# Tuning a nanobody against a Clostridium FCD domain-containing protein

The starting design is a nanobody that lays its three CDR loops across a helical surface of its target, an FCD domain-containing protein from Clostridium. All structures and outcomes described here are computed predictions, untested by experiment.

Target sequence: MNLYEMTKNEVLEMEYNKLNKQMQEIWNQQLKNPNGWTKTKFERVIAEHKVAIMDAIWTGKIIDDKVLNDYSDIQERFKKEIGENKNIKYKF

Starting nanobody: QVQLVESGGGSAQPGGSLRLSCAVSGSIFFAGIIGWFRQAPGKQRELVARINLFTGSTNYADSVKGRFTISRDNGWNTVYLQSNSLKPEDSAVYYCNVYLIRIGNLGIGSYWGQGTQVTVSS

Residues are numbered sequentially along each chain, not by an antibody scheme. Binder F30, F54 and I33 follow the target helix from E43 to W58, while binder R50 and N52 meet its D55. CDR3 reaches between this helix and the region around target R77. Framework residues, including F37 and Q44, hold the target's tail, K86 to F92. Each variant mutates the working design, meaning the best binder so far.

1. The mutation S110->E replaces a CDR3 serine that only grazes target R77. The variant is predicted to be comparable to the working design, which stays unchanged. E110 forms a salt bridge with target R77, but binder F37 and Q44 lose contacts with the tail, so gain and loss may cancel.

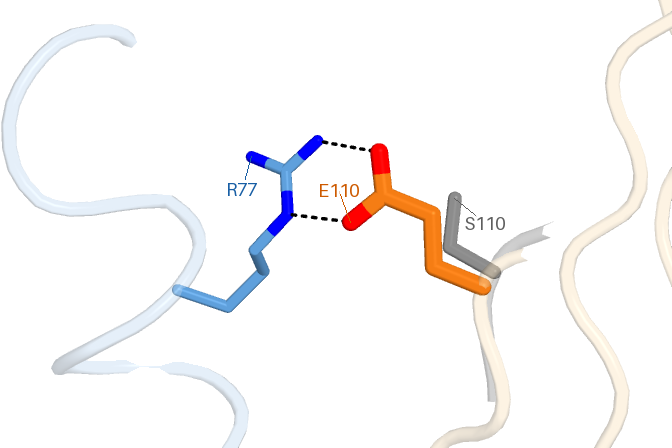
S110->E beside target R77, with the old side chain gray, the new one orange and target residues blue. Throughout, dashed lines are the polar contacts of just the one model drawn; the text goes by what most predictions agree on, which may be fewer bonds.

2. This variant combines R50->H, N59->Q and L106->S. In CDR2, R50 forms a salt bridge with target D55, and N59 rests on target T59 and F92. In CDR3, L106 lies against target E43 and I46. Predicted affinity falls sharply, and the variant is dropped. No reliable pose emerges, so losing the salt bridge or the leucine's packing is only a possible cause.

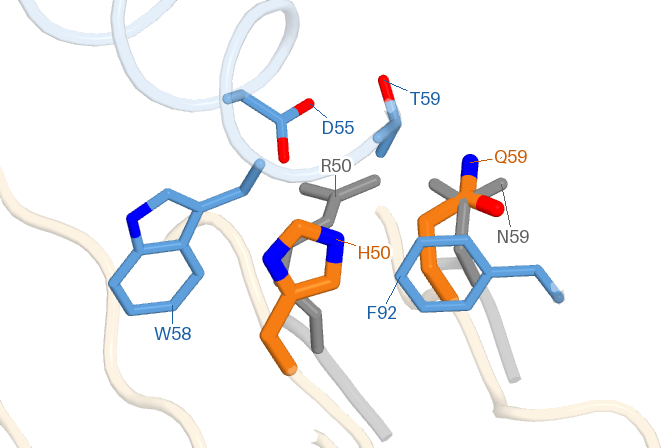
R50->H and N59->Q with target D55, W58, T59 and F92.

3. The mutations F30->R, F54->L and L106->Y alter all three loops. F30 covers target E43, R44 and A47, F54 covers target A47, E48 and V51, and L106 meets target E43 and I46. Modelled binding is far looser, and the working design stands. The binder cannot be placed with confidence, so contacts offer no explanation.

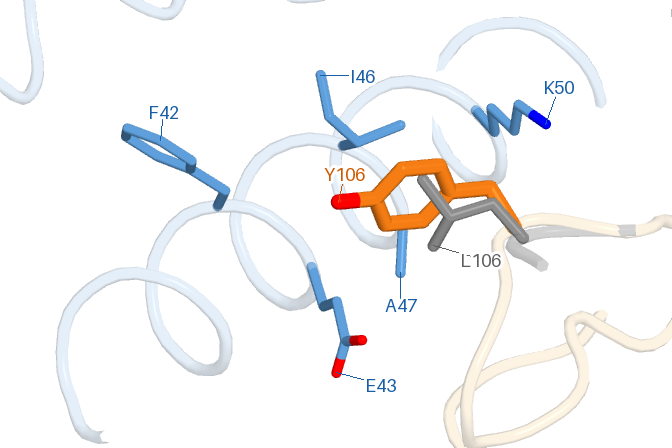
L106->Y with target F42, E43, I46, A47 and K50.

4. Here F54->V joins Y99->E and S110->E. F54 lies over target A47, E48 and V51. In CDR3, Y99 rests on target W58 and R77 and hydrogen-bonds to E81, while S110 brushes target R77. Predicted binding is about level, and nothing is carried forward. Both glutamates pair with target R77, and V54 still reaches target E48 and V51. Lost packing, of binder I33 on W58 and binder F37 on the tail, may offset the salt bridges.

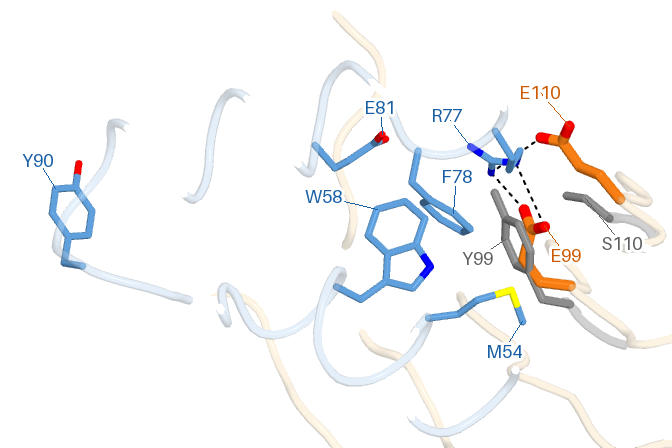
Y99->E and S110->E with target residues including W58, R77 and E81.

5. Alone, F30->R replaces the CDR1 ring that covers target E43, R44 and A47. The variant is expected to lose affinity and is set aside. R30 finds no lasting contact, and binder N52 loses its packing against target D55. A flat ring probably suits this patch better than a flexible cation, which target R44 may also repel.

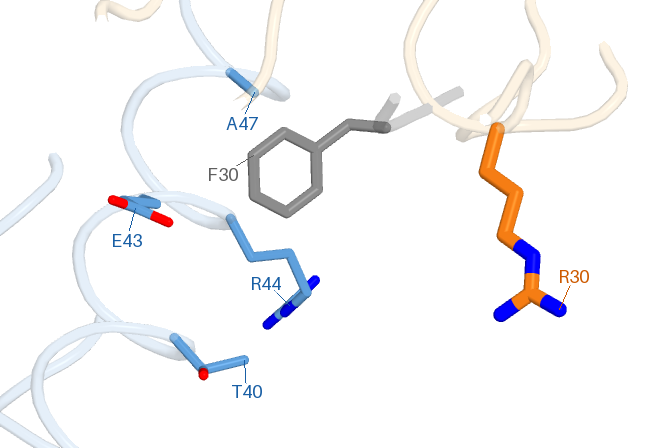
F30->R with target T40, E43, R44 and A47.

6. The mutations are N52->L, G104->R and L106->N. N52 hydrogen-bonds to target D55, G104 skims target E43, and L106 contacts target E43 and I46. The variant is modelled to bind more loosely and is not kept. Its pose is uncertain, although leucine cannot supply asparagine's side-chain hydrogen bond, and asparagine offers less nonpolar surface at 106.

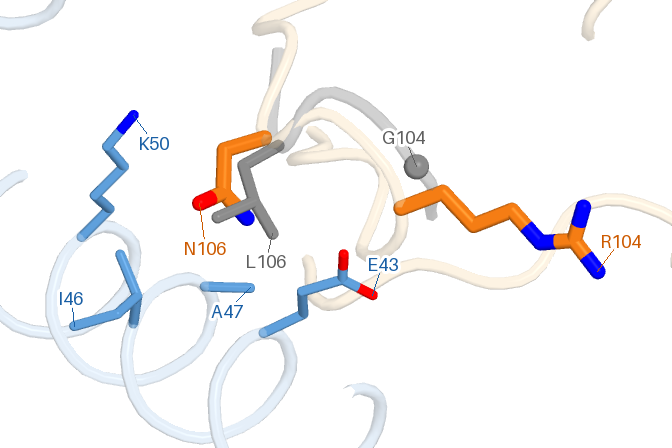
L106->N and G104->R with target E43, I46, A47 and K50.

7. This variant carries F30->Y, I33->L and F54->V. F30 covers target E43, R44 and A47, CDR1 residue I33 touches target V51, M54, D55 and W58, and F54 meets target A47, E48 and V51. It is predicted to be a stronger binder and becomes the working design. Y30 preserves the ring's packing and adds a hydrogen bond to target E43. L33 and V54 touch less of the helix, while binder A31 settles against target A47 and V51. The new hydroxyl plausibly helps, but its effect is not isolated.

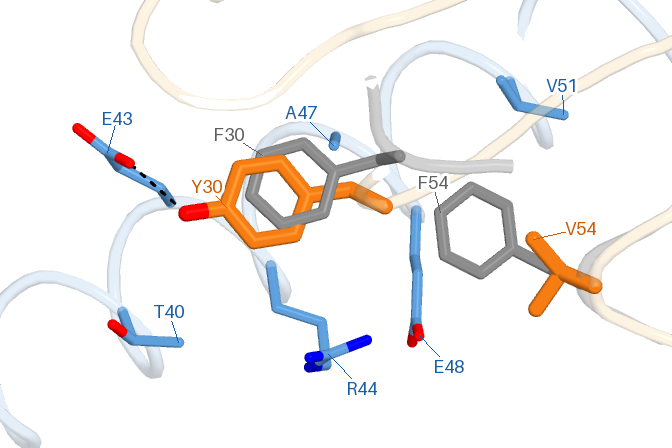
F30->Y and F54->V with target residues including E43, R44, A47 and E48.

8. Next come Y30->I, L33->Y and L106->Y. Y30 hydrogen-bonds to target E43, L33 sits against target M54, D55 and W58, and L106 against target E43 and I46. Computed affinity drops steeply, and the variant is discarded. Without a dependable pose, ring loss at 30 and crowding by the new tyrosines remain conjectures.

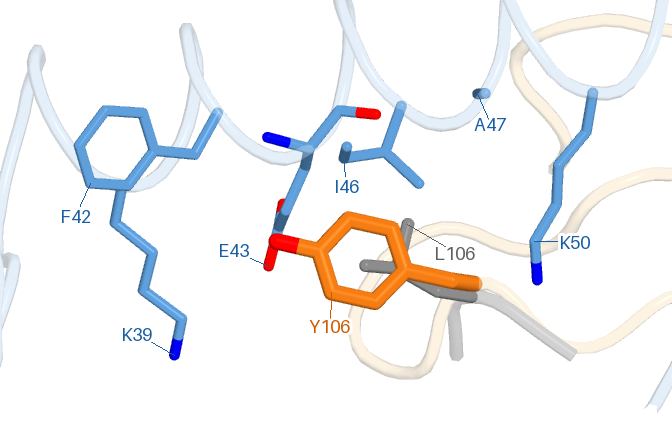
L106->Y with target residues including E43, I46 and K50.

9. The mutations I28->S and I103->K accompany Y99->E and S110->E. Neither isoleucine, in CDR1 or CDR3, holds a steady contact. Y99 touches target M54, W58, R77 and E81, and S110 grazes the last two. The variant is predicted to bind more tightly, and all four mutations are kept. Both glutamates form salt bridges with target R77, E99 hydrogen-bonds to target W58, and binder R50 gains a hydrogen bond to target T59. S28 and K103 stay clear, and F37 and Q44 again lose tail contacts. Charge pairing probably contributes, but the same glutamates brought no net gain in variant 4, so the surrounding mutations seem to matter.

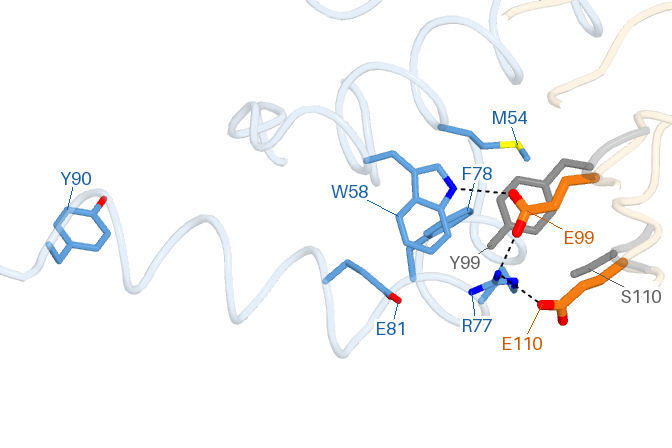
Y99->E and S110->E with target residues including M54, W58 and R77.

10. This variant combines N52->Q, N59->T, G104->N and I108->W. N52 hydrogen-bonds to target D55, N59 and G104 make only glancing contacts, and CDR3 residue I108 nestles against target M54, D73 and I74. It is predicted to be a far weaker binder and is dropped. Tryptophan may be too bulky at 108, but there is no trustworthy pose to support that reading.

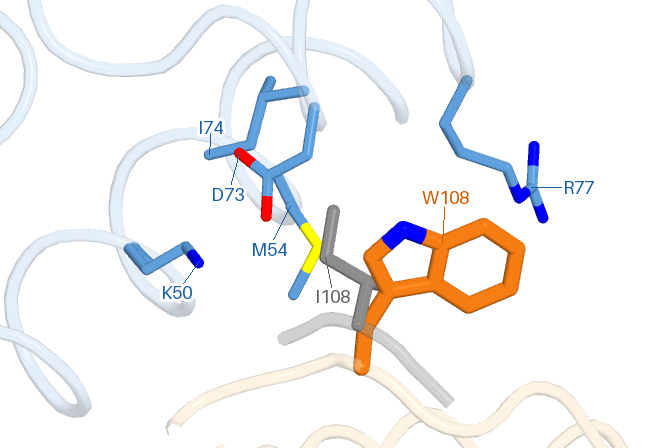
I108->W with target K50, M54, D73, I74 and R77.

11. The single mutation A31->P changes a CDR1 alanine lying against target A47, E48 and V51. The variant gains predicted affinity and becomes the working design. P31 only brushes target V51, while the backbone of binder G104 gains a hydrogen bond to target E43. Local packing does not explain the gain. Proline restricts the backbone and may hold CDR1 in a favorable shape.

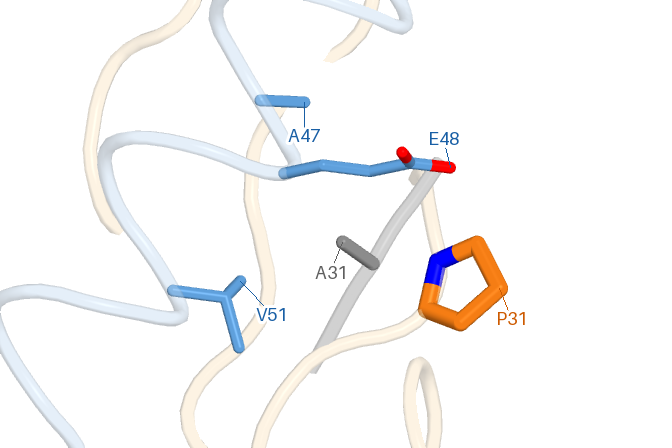
A31->P with target A47, E48 and V51.

12. The mutations are Y30->N, N59->L and E99->Q. Y30 covers target E43, R44 and A47, N59 skims target T59, and E99 bonds to target W58 and R77. Modelled binding is looser, so the working design stays. N30 has no steady contact, L59 leans on target T59, and Q99 makes a hydrogen bond to target R77 in place of the salt bridge. Losing the ring, the charge or both probably outweighs the added packing.

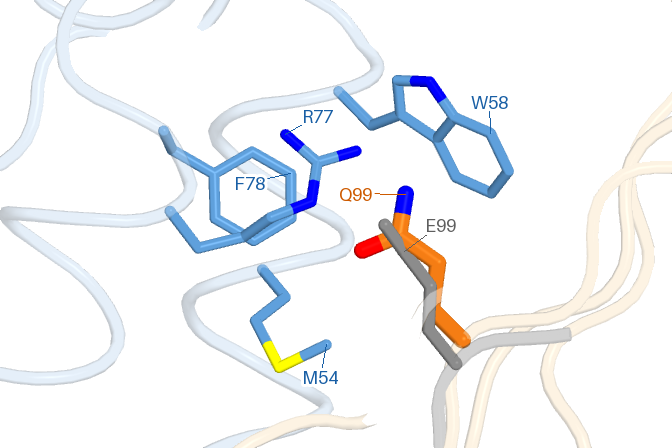
E99->Q with target M54, W58, R77 and F78.

13. Here R50->A and N52->K replace two partners of target D55, and L106->Y replaces the leucine beside target E43 and I46. The variant is predicted to be much weaker and is set aside. No pose is convincing. Disrupted bonding to D55 and extra bulk at 106 are both plausible causes.

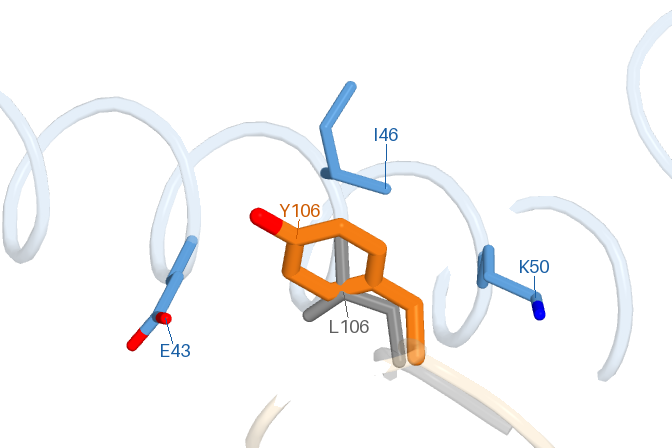
L106->Y with target E43, I46 and K50.

14. The reversions Y30->F, E99->Y and E110->S come with I101->V. Y30 hydrogen-bonds to target E43, both glutamates pair with target R77, and CDR3 residue I101 touches target A47, K50 and V51. The variant is expected to lose affinity and is not kept. F30 retains its packing, Y99 bonds to target E81 and tail contacts return, but V101 reaches only target A47. The missing salt bridges, hydroxyl and methyl group could each contribute.

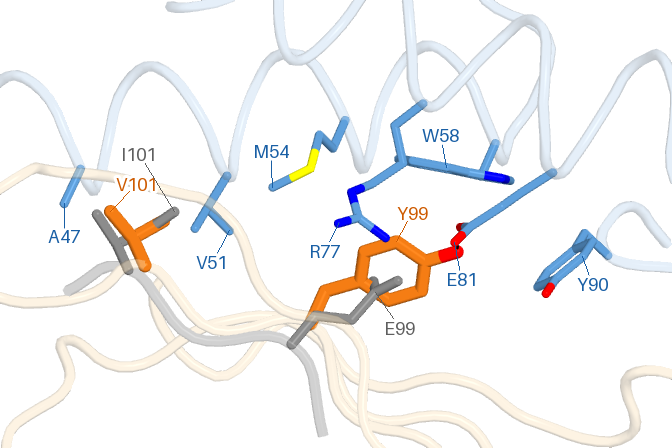
E99->Y and I101->V with target residues including A47, V51, W58, R77 and E81.

15. This variant carries Y30->S, G32->F, L33->E and E99->L. Y30 covers target E43, R44 and A47, G32 grazes target V51, L33 meets target V51, M54 and D55, and E99 bonds to target W58 and R77. Predicted binding is far looser, and the working design stands. F32 contacts target V51 and M54, and E33 hydrogen-bonds to target W58, but S30 disengages and L99 scarcely reaches the target. Those losses probably dominate, and a carboxylate near target D55 may add repulsion.

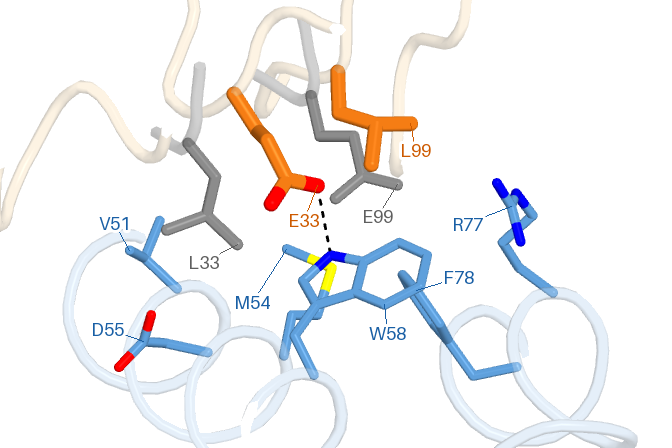
E99->L and L33->E with target residues including M54, D55, W58 and R77.

16. The mutations L33->I, V54->F, E99->Y and E110->S restore starting residues. L33 touches target V51, M54 and D55, V54 touches target E48 and V51, and the glutamates pair with target R77. The variant is computed to be weaker and is dropped. I33 adds target W58, F54 adds target A47, Y99 bonds to target E81 and tail contacts return, yet both salt bridges to R77 vanish. As in variant 14, the recovered contacts apparently do not repay the losses.

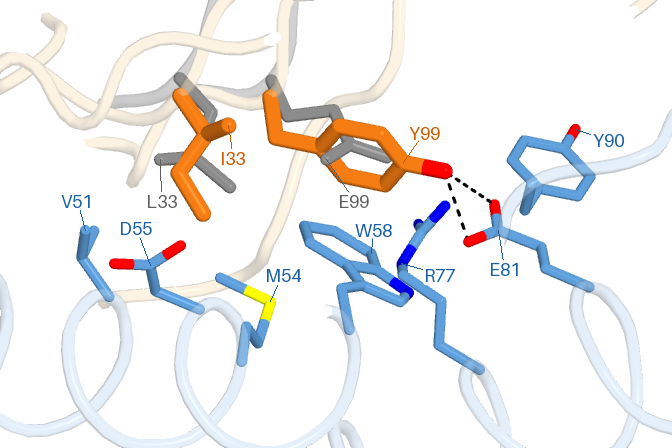
E99->Y and L33->I with target residues including V51, W58, R77 and E81.

17. This variant combines P31->V, R50->S and G104->I. P31 brushes target V51, R50 engages target D55, W58 and T59, and the G104 backbone bonds to target E43. Predicted affinity falls, and the working design is unchanged. V31 lies against target A47, E48 and V51, but S50 keeps only target W58, I104 has no steady contact, and binder E99 loses its hydrogen bond to W58. Lost polar bonds are a likely cause, though the mutations cannot be separated.

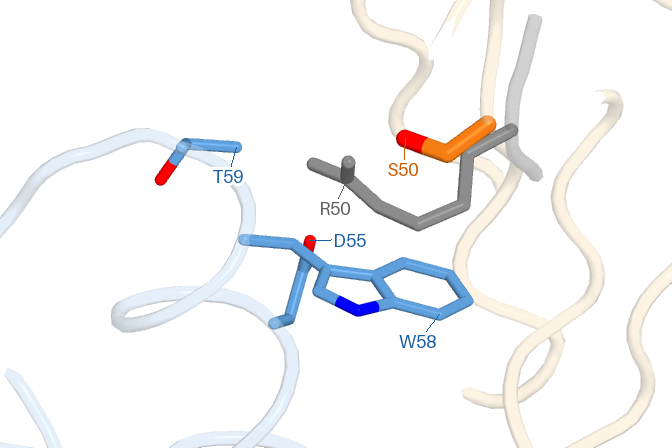
R50->S with target D55, W58 and T59.

The best design overall is variant 11, which carries I28->S, F30->Y, A31->P, I33->L, F54->V, Y99->E, I103->K and S110->E. It is predicted to bind far better than the starting design, with a confidently modelled interface.

Final nanobody: QVQLVESGGGSAQPGGSLRLSCAVSGSSFYPGLIGWFRQAPGKQRELVARINLVTGSTNYADSVKGRFTISRDNGWNTVYLQSNSLKPEDSAVYYCNVELIRKGNLGIGEYWGQGTQVTVSS

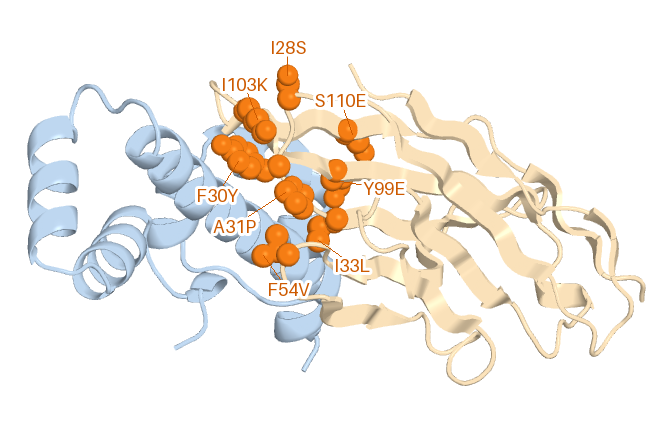
The final complex, with the target pale blue, the binder pale orange and side chains that differ from the start as orange spheres.

The predictions favor a binder that covers the target's helices with moderately sized nonpolar side chains and supplies partners for their charges. Binder position 30 suits an aromatic ring over target E43, R44 and A47, with tyrosine adding a hydrogen bond, and position 31 favors proline over alanine. Single mutations support both the ring and the proline.

The remaining preferences rest on combined mutations. Binder L33, V54, I101, L106 and I108 provide aliphatic packing, and R50 and N52 supply a positive charge and a hydrogen-bond donor for target D55. Glutamates at 99 and 110 complement target R77, although E110 alone brings no predicted gain. The predictions disfavor removing the ring at 30, stripping D55 or R77 of their partners, and combinations that put tyrosine or a small polar residue at 106, tryptophan at 108, or tyrosine or glutamate at 33. Framework contacts with the target's tail appear dispensable.